Q: What surface of the target does the binder cover?

A: It covers a patch of strands, flanked by helices and loops, where aromatic and aliphatic side chains lie among charged ones. The target is a pyridoxamine 5'-phosphate oxidase N-terminal domain-containing protein from Chloroflexota, possibly just one domain of it, and the binder is a nanobody. All structures and outcomes here are computed predictions, with nothing measured in an assay.

Q: The target sequence is: MFDEQMRSVLSQAVIVRFTTIRPDGYPHTVPVWFMLDGEELALFSVRDNRKVKNALANPKGCIAIGGDPVGSPCYLIDGDLVVADDRDQEMATRITRHYEEPDKAEEYLQSWQNEDFVVLRLKPRRVVKIS

The starting nanobody is: QVQLVESGGGLVQPGGSLRLSCAASGFTFSDYNMGWFRQDPGKEREFVAALLIEDGSTAYADSVKGRFTISRDNAKNTLYLQMNNPKPEDTAVYYCARWFAPINKVSTKLVQYWGQGTQVTVSS

Predicted complex (target, then binder):
């Protein structure tokens, strides 16, 4: 699904836009941390959160990444969402260490070690390259 | 380079008002939680107000609810704290803060960048 240029962009620790569908049919778009994990895009969240409720009710989602600076590749990736428990906070740990330097990452992980996390996985269905 | 520069501090009288500003640069302003914390000498920094980006909600410490208002102007990359009806116990150095975390939690431990602070003194 992802070519080498796209994998290079998806491996960057940048904040991306994640879209889910609200009960009224309007989009809910929020910034998130994410990680490319094999052929899927993974993110974590506390269970009691709008994007998680949306994903459980409607598995359609989208991630938009790139396009900055002007002329850089921009990708829109839509697909199906799967929500699962983040067992032992494994995905939270991997993503946090991807985005933060080691000492800061461990400080964050300790501060939220008792949180009830879930993983949202976007299984890509279609990729649109904008630029 | 991430920069947070506070301004607008000073002396204010009870019953007055004061508006703090935080000019932000070096990052996409709308991608991050931002807020205000304050510190008395010899004490830890304490939460005052936050603007949370995931849902656009605001949070306030109980001690300032109904008196202080946090807002932002994304076009100017500026965060504001409107301080109405200040009290002597609001005297402190006020810090602008930026953080992102995928949880809806406010803590000094989560703050990634701090401004240098601006002194607010409320006369008795």
């Amino acid at each position: 699904m992802f070519d080498e240029q796209m994998r290079s962009v998806l491996s960057q620790a940048v904040i991306v836009r994640f879209t889910t569908i609200r009960p009224d049919g309007y989009p809910h778009t929020v910034p998130v941390w994410f990680m490319l994990d094999g052929e899927e895009l993974a993110l974590f969240s506390v269970r009691d959160n709008r994007k998680v409720k949306n994903a459980l009710a409607n598995p359609k989602g989208c991630i938009a990444i790139g396009g900055d600076p002007v002329g850089s590749p921009c990708y829109l990736i839509d697909g199906d969402l799967v929500v699962a428990d983040d067992r032992d906070q494994e995905m939270a740990t991997r993503i946090t260490r991807h985005y933060e330097e080691p000492d800061k990452a461990e400080e964050y992980l300790q501060s939220w070690q008792n949180e009830d996390f879930v993983v949202l996985r976007l299984k890509p269905r279609r990729v649109v390259k904008i630029s | 380079q991430v920069q947070l520069v506070e301004s607008g501090g000073g002396l204010v009288q009870p019953g007055g008002s004061l508006r703090l500003s935080c000019a932000a640069s070096g990052f996409t302003f709308s991608d991050y939680n931002m807020g205000w914390f304050r510190q008395d000498p010899g004490k830890e920094r304490e939460f005052v107000a936050a603007l949370l980006i995931e849902d656009g909600s605001t949070a306030y410490a109980d001690s300032v609810k109904g008196r202080f208002t946090i807002s932002r102007d994304n076009a100017k990359n500026t965060l504001y704290l409107q301080m109405n009806n200040p009290k002597p116990e609001d005297t402190a150095v006020y810090y602008c803060a930026r953080w992102f975390a995928p949880i809806n939690k406010v803590s000094t431990k989560l703050v990634q960048y701090w401004g240098q602070g601006t002194q607010v003194t409320v006369s008795s």

Numbering each chain sequentially, without an antibody scheme, how do they meet?

A: In CDR1, Asp31 and Tyr32 rest against the target's Ile15, and Asp31 forms a salt bridge with its Arg17. In CDR2, Ile53 touches the target's Pro31, while Glu54 pairs with its Lys51. CDR3 lays residues 100 to 103 across a hydrophobic area that includes the target's Trp33, Phe44 and Trp112, then reaches its Tyr108 and Glu100. Each candidate is compared with the incumbent, the best design so far.

Q: How does the binder fare with D31L/P102L?

A: Predicted affinity falls. Asp31 loses the charge that pairs with the target's Arg17, and leucine replaces the rigid Pro102, which lies against the target's Trp33, Phe44 and Trp112. The candidate has no reliable pose, so its new contacts are unknown, and neither mutation can be blamed alone.

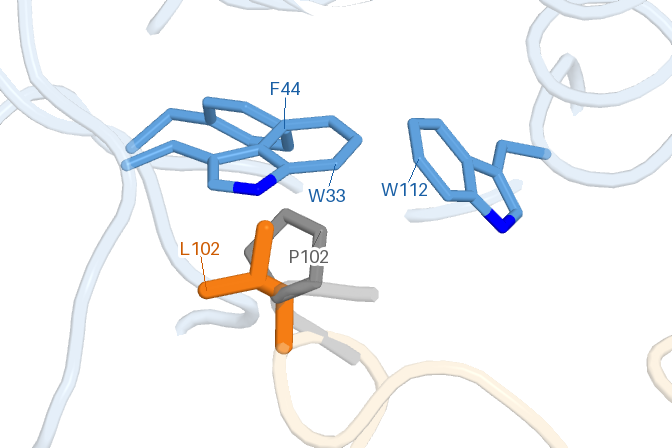
P102L is shown with the target's Trp33, Phe44 and Trp112, the old side chain in gray, the new in orange and target residues in blue. Each close-up shows one of several predicted models, with close polar atoms joined by dashes; a bond that most other predictions lack is treated as absent in the text.

Q: What about S107N, in CDR3?

A: Predicted binding is unchanged. Neither serine nor asparagine keeps a lasting contact with the target here, so the starting design remains the incumbent.

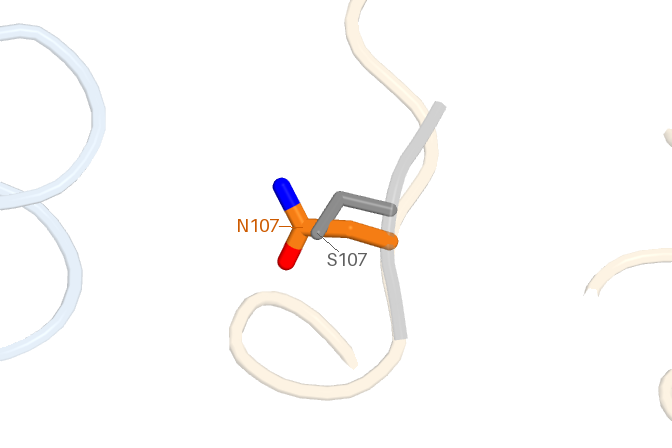
S107N is shown, with no target residue near enough to draw.

Q: And D31K/I103P?

A: Predicted affinity decreases sharply, and no pose can be trusted. Lysine puts a positive charge where Asp31 pairs with the target's Arg17. Proline constrains the backbone and removes the branched side chain that meets the target's Val46, Trp112 and Phe117. Either could plausibly hurt, but their effects cannot be separated.

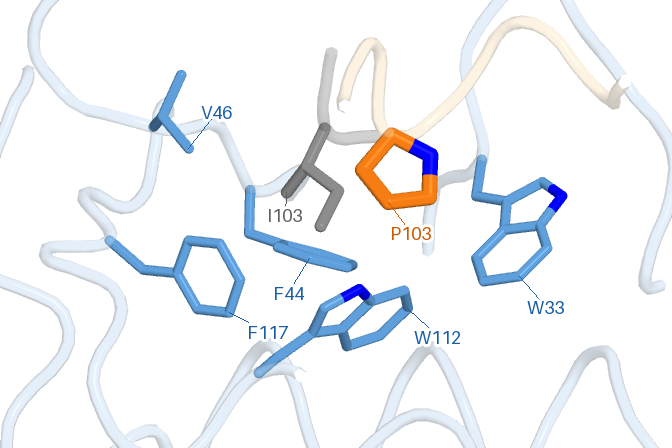
I103P is shown with the target's Trp33, Phe44, Val46, Trp112 and Phe117.

Q: What does Y32M/Q112E do?

A: It underperforms in silico. The binder's Tyr32 touches the target's Ile15, and its Gln112 hydrogen-bonds to the target's Glu100 and Tyr108. Glutamate would bring a negative charge next to Glu100, so repulsion is a reasonable guess. With two mutations and an uncertain pose, it stays a guess.

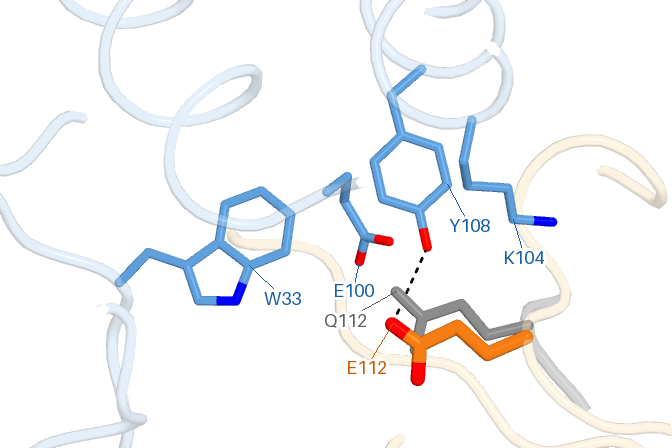
Q112E is shown with the target's Trp33, Glu100, Lys104 and Tyr108.

Q: What happens with F100P?

A: Predicted affinity holds level. The binder's Phe100 spans the target's Ile15, Pro31, Val32 and Trp33, whereas proline meets Trp33, Tyr108 and Trp112. The binder's Glu54 gains hydrogen bonds to the target's His28 and Lys51 backbone, but residues 101 to 103 give up some hydrophobic contact. Gains and losses appear to cancel, and the mutation is not kept.

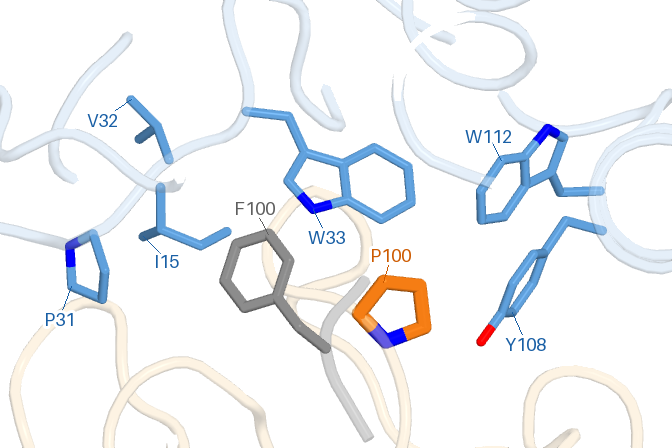
F100P is shown with the target's Ile15, Pro31, Val32, Trp33, Tyr108 and Trp112.

Q: How about T108E/Q112N?

A: Predicted binding stays about the same. The binder's residue 108 has no persistent contact before or after. Its Asn112, shorter than glutamine, lets go of the target's Tyr108 but still hydrogen-bonds to Glu100, suggesting that either neutral amide can serve. The incumbent stands.

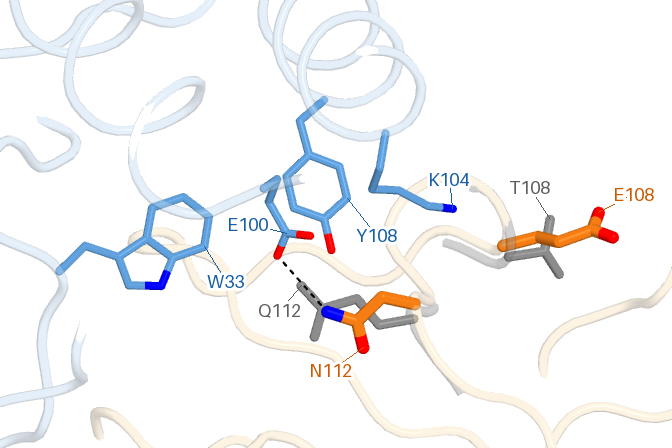
Q112N and T108E are shown with the target's Trp33, Glu100, Lys104 and Tyr108.

Q: And D31Q?

A: It performs on a par with the incumbent in silico and is not adopted. Glutamine only grazes the target's Arg17, giving up both the salt bridge and the contact with Ile15. That salt bridge therefore seems dispensable, and its loss alone is unlikely to explain the earlier candidates carrying D31L or D31K.

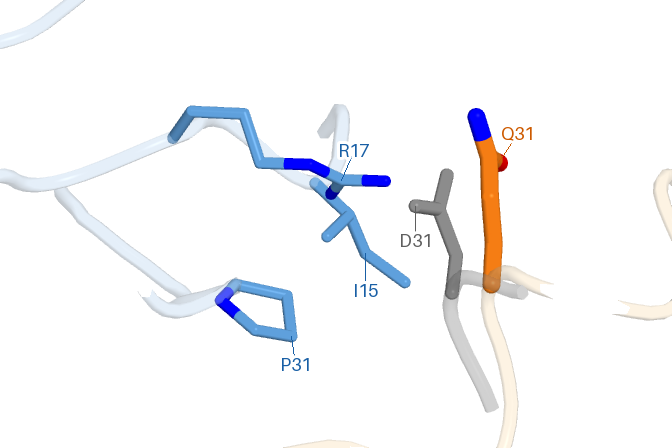
D31Q is shown with the target's Ile15, Arg17 and Pro31.

Q: What comes of P102F/S107N?

A: The pair is predicted to boost binding and becomes the incumbent. The binder's Phe102 meets the same target residues as proline, Trp33, Phe44 and Trp112, but offers them a broad aromatic face. Asn107 still makes no stable contact, and S107N alone is neutral, so phenylalanine is the likely cause. Nearby, the binder's Phe100 leaves the target's Pro31 and Val32, and Glu54 trades its hydrogen bond with the target's Asn49 for ones to His28 and Lys51.

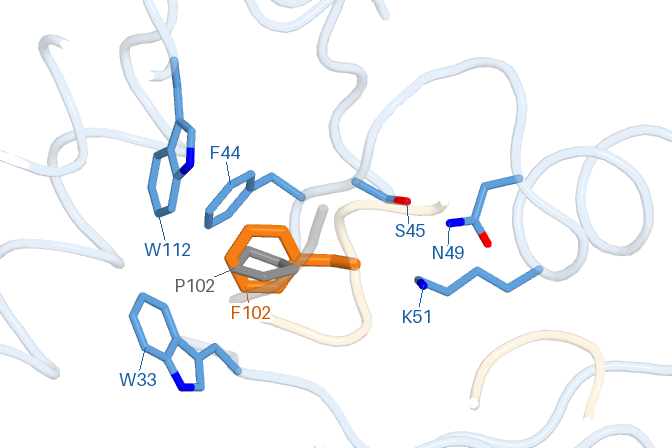
P102F is shown with the target's Trp33, Phe44, Ser45, Asn49, Lys51 and Trp112.

Q: On that incumbent, what does I103L do?

A: Predicted affinity rises, and the mutation is carried forward. In this background the binder's Ile103 touches only the target's Phe117, while leucine reaches Trp112 as well. Branching farther from the backbone may suit the space between those rings. The binder's Phe102 shifts from Trp112 to the target's Val32 and gains a backbone hydrogen bond with Lys51, and Asn107 now hydrogen-bonds to the target's Glu115.

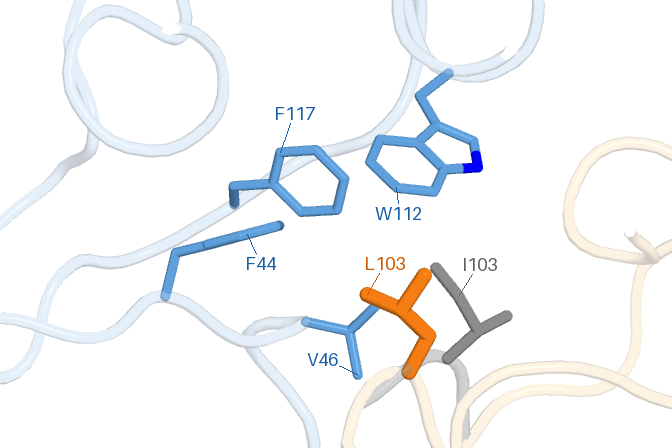
I103L is shown with the target's Phe44, Val46, Trp112 and Phe117.

Q: What about Y32L?

A: Predicted binding is essentially unchanged, so tyrosine stays. The binder's Tyr32 only brushes the target's Ile15 in this incumbent, and leucine makes no lasting contact. Asp31 also slips off Ile15, while the binder's Gln112 gains a hydrogen bond to the target's Tyr108. This edge of the interface seems to contribute little.

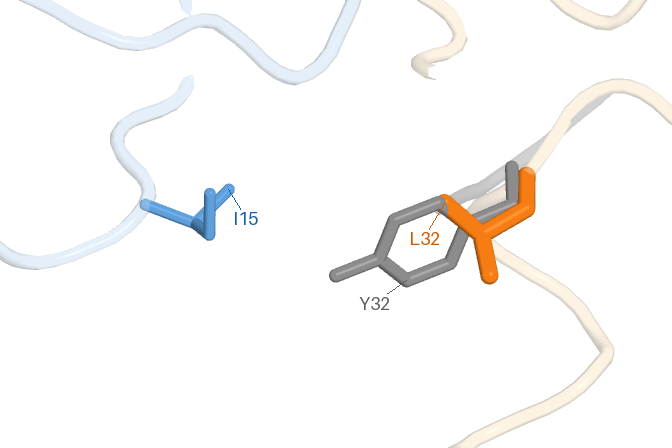
Y32L is shown with the target's Ile15.

Q: And F102S?

A: This mutation is predicted to diminish binding and is dropped. The binder's Phe102 lies against the target's Val32, Trp33 and Phe44, whereas serine makes only a backbone hydrogen bond with Ser45. The binder's Phe100 moves toward Val32 and Phe44, but abandons the target's Tyr108 and Trp112 to do so. A small polar side chain apparently cannot fill this hydrophobic site.

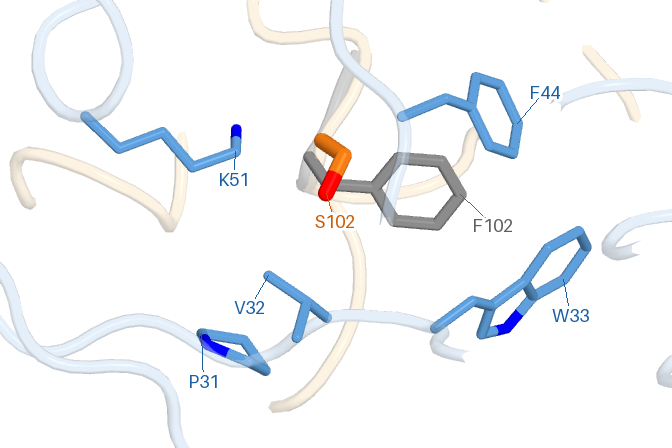
F102S is shown with the target's Pro31, Val32, Trp33, Phe44 and Lys51.

Q: How does F100H fare?

A: Predicted binding is reduced, and the incumbent stays. The binder's Phe100 contacts the target's Trp33, Tyr108 and Trp112, of which histidine keeps only Trp33. The binder's Asp31 also leaves the target's Ile15, while Glu54 settles against His28. A polar ring may be poorly suited to these aromatic surroundings.

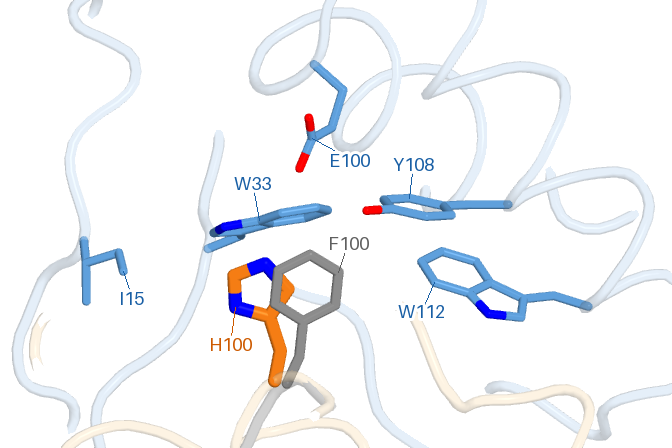
F100H is shown with the target's Ile15, Trp33, Glu100, Tyr108 and Trp112.

Q: What does F100P do in this background?

A: It outperforms the incumbent in silico and replaces it. Like histidine, proline keeps only the target's Trp33, so the lost aromatic contacts cannot by themselves explain either result. Elsewhere, the binder's Lys109 gains a backbone hydrogen bond with the target's Trp112, Gln112 bonds to the target's Glu100, and Glu54 rests against His28. Proline is nonpolar and restricts the backbone, which may favor the loop shape adopted with Phe102 and Leu103. That would fit its neutral effect in the starting design.

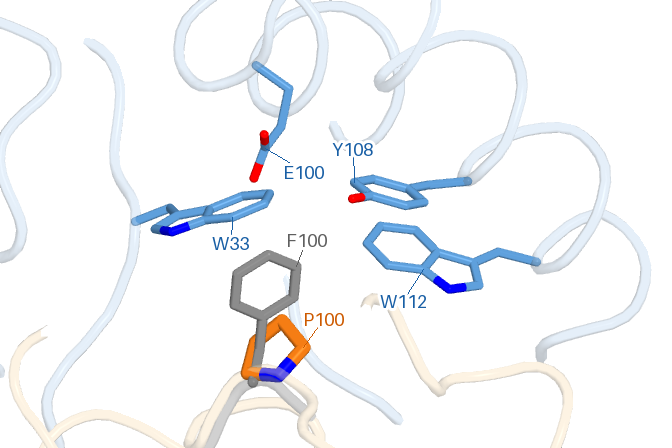
F100P is shown with the target's Trp33, Glu100, Tyr108 and Trp112.

Q: What about Y113I?

A: Predicted affinity hardly moves, and the mutation is left out. The binder's Tyr113 leans on the target's Lys104, while isoleucine merely skims Tyr108. The contact with Lys104 seems to matter little.

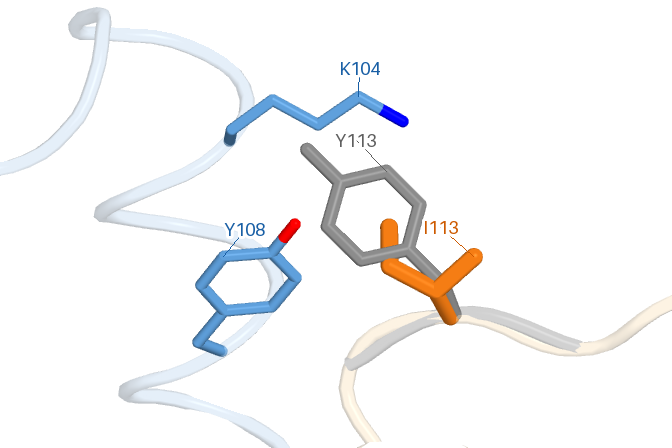
Y113I is shown with the target's Lys104 and Tyr108.

Q: And I53V?

A: Predicted binding is much the same, so isoleucine stays. Valine, a methylene smaller, still touches the target's Pro31. The binder's Lys105 picks up a contact with the target's Val46, without evident benefit.

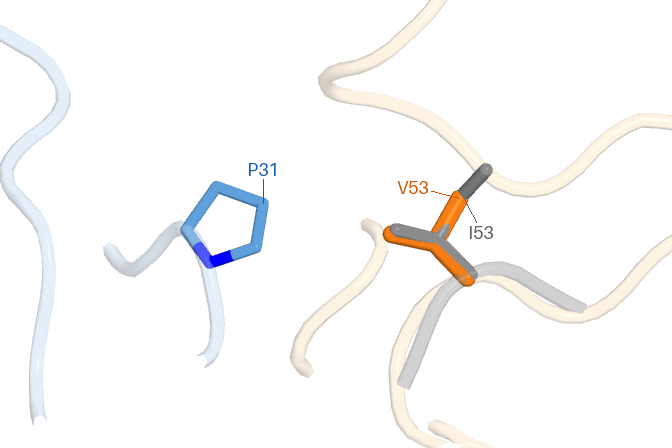
I53V is shown with the target's Pro31.

Q: Which design is best overall?

A: The one carrying F100P/P102F/I103L/S107N, all in CDR3. Its predicted affinity increases greatly over the start, and its interface is modelled with confidence.

Its sequence is: QVQLVESGGGLVQPGGSLRLSCAASGFTFSDYNMGWFRQDPGKEREFVAALLIEDGSTAYADSVKGRFTISRDNAKNTLYLQMNNPKPEDTAVYYCARWPAFLNKVNTKLVQYWGQGTQVTVSS

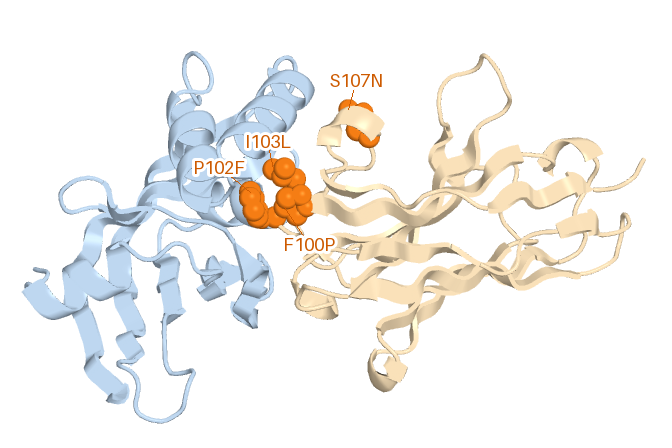
The whole final complex is shown with the target in pale blue, the binder in pale orange and side chains that differ from the start as orange spheres.

Q: What does this target want from a binder?

A: The predictions favor a hydrophobic CDR3 core. Position 102 does best with a large aromatic side chain against the target's Val32, Trp33 and Phe44. Position 103 does best with leucine, which in the final complex meets the target's Phe44, Ser45 and Trp112. With those in place, proline at 100 is favored beside the target's Trp33.

Polar contacts surround this core, though their individual worth is not isolated. The binder's Glu54 engages the target's His28 and Lys51, its Lys105 and Asn107 meet Glu115, and a neutral amide at 112 suits the target's Glu100. Binder positions 31, 32, 53 and 113 each tolerate a substitution without gain.

The predictions argue against serine at 102 and histidine at 100. Proline at 103, leucine at 102, leucine or lysine at 31, methionine at 32 and glutamate at 112 also call for caution, although each appears only within a pair that lowers predicted binding.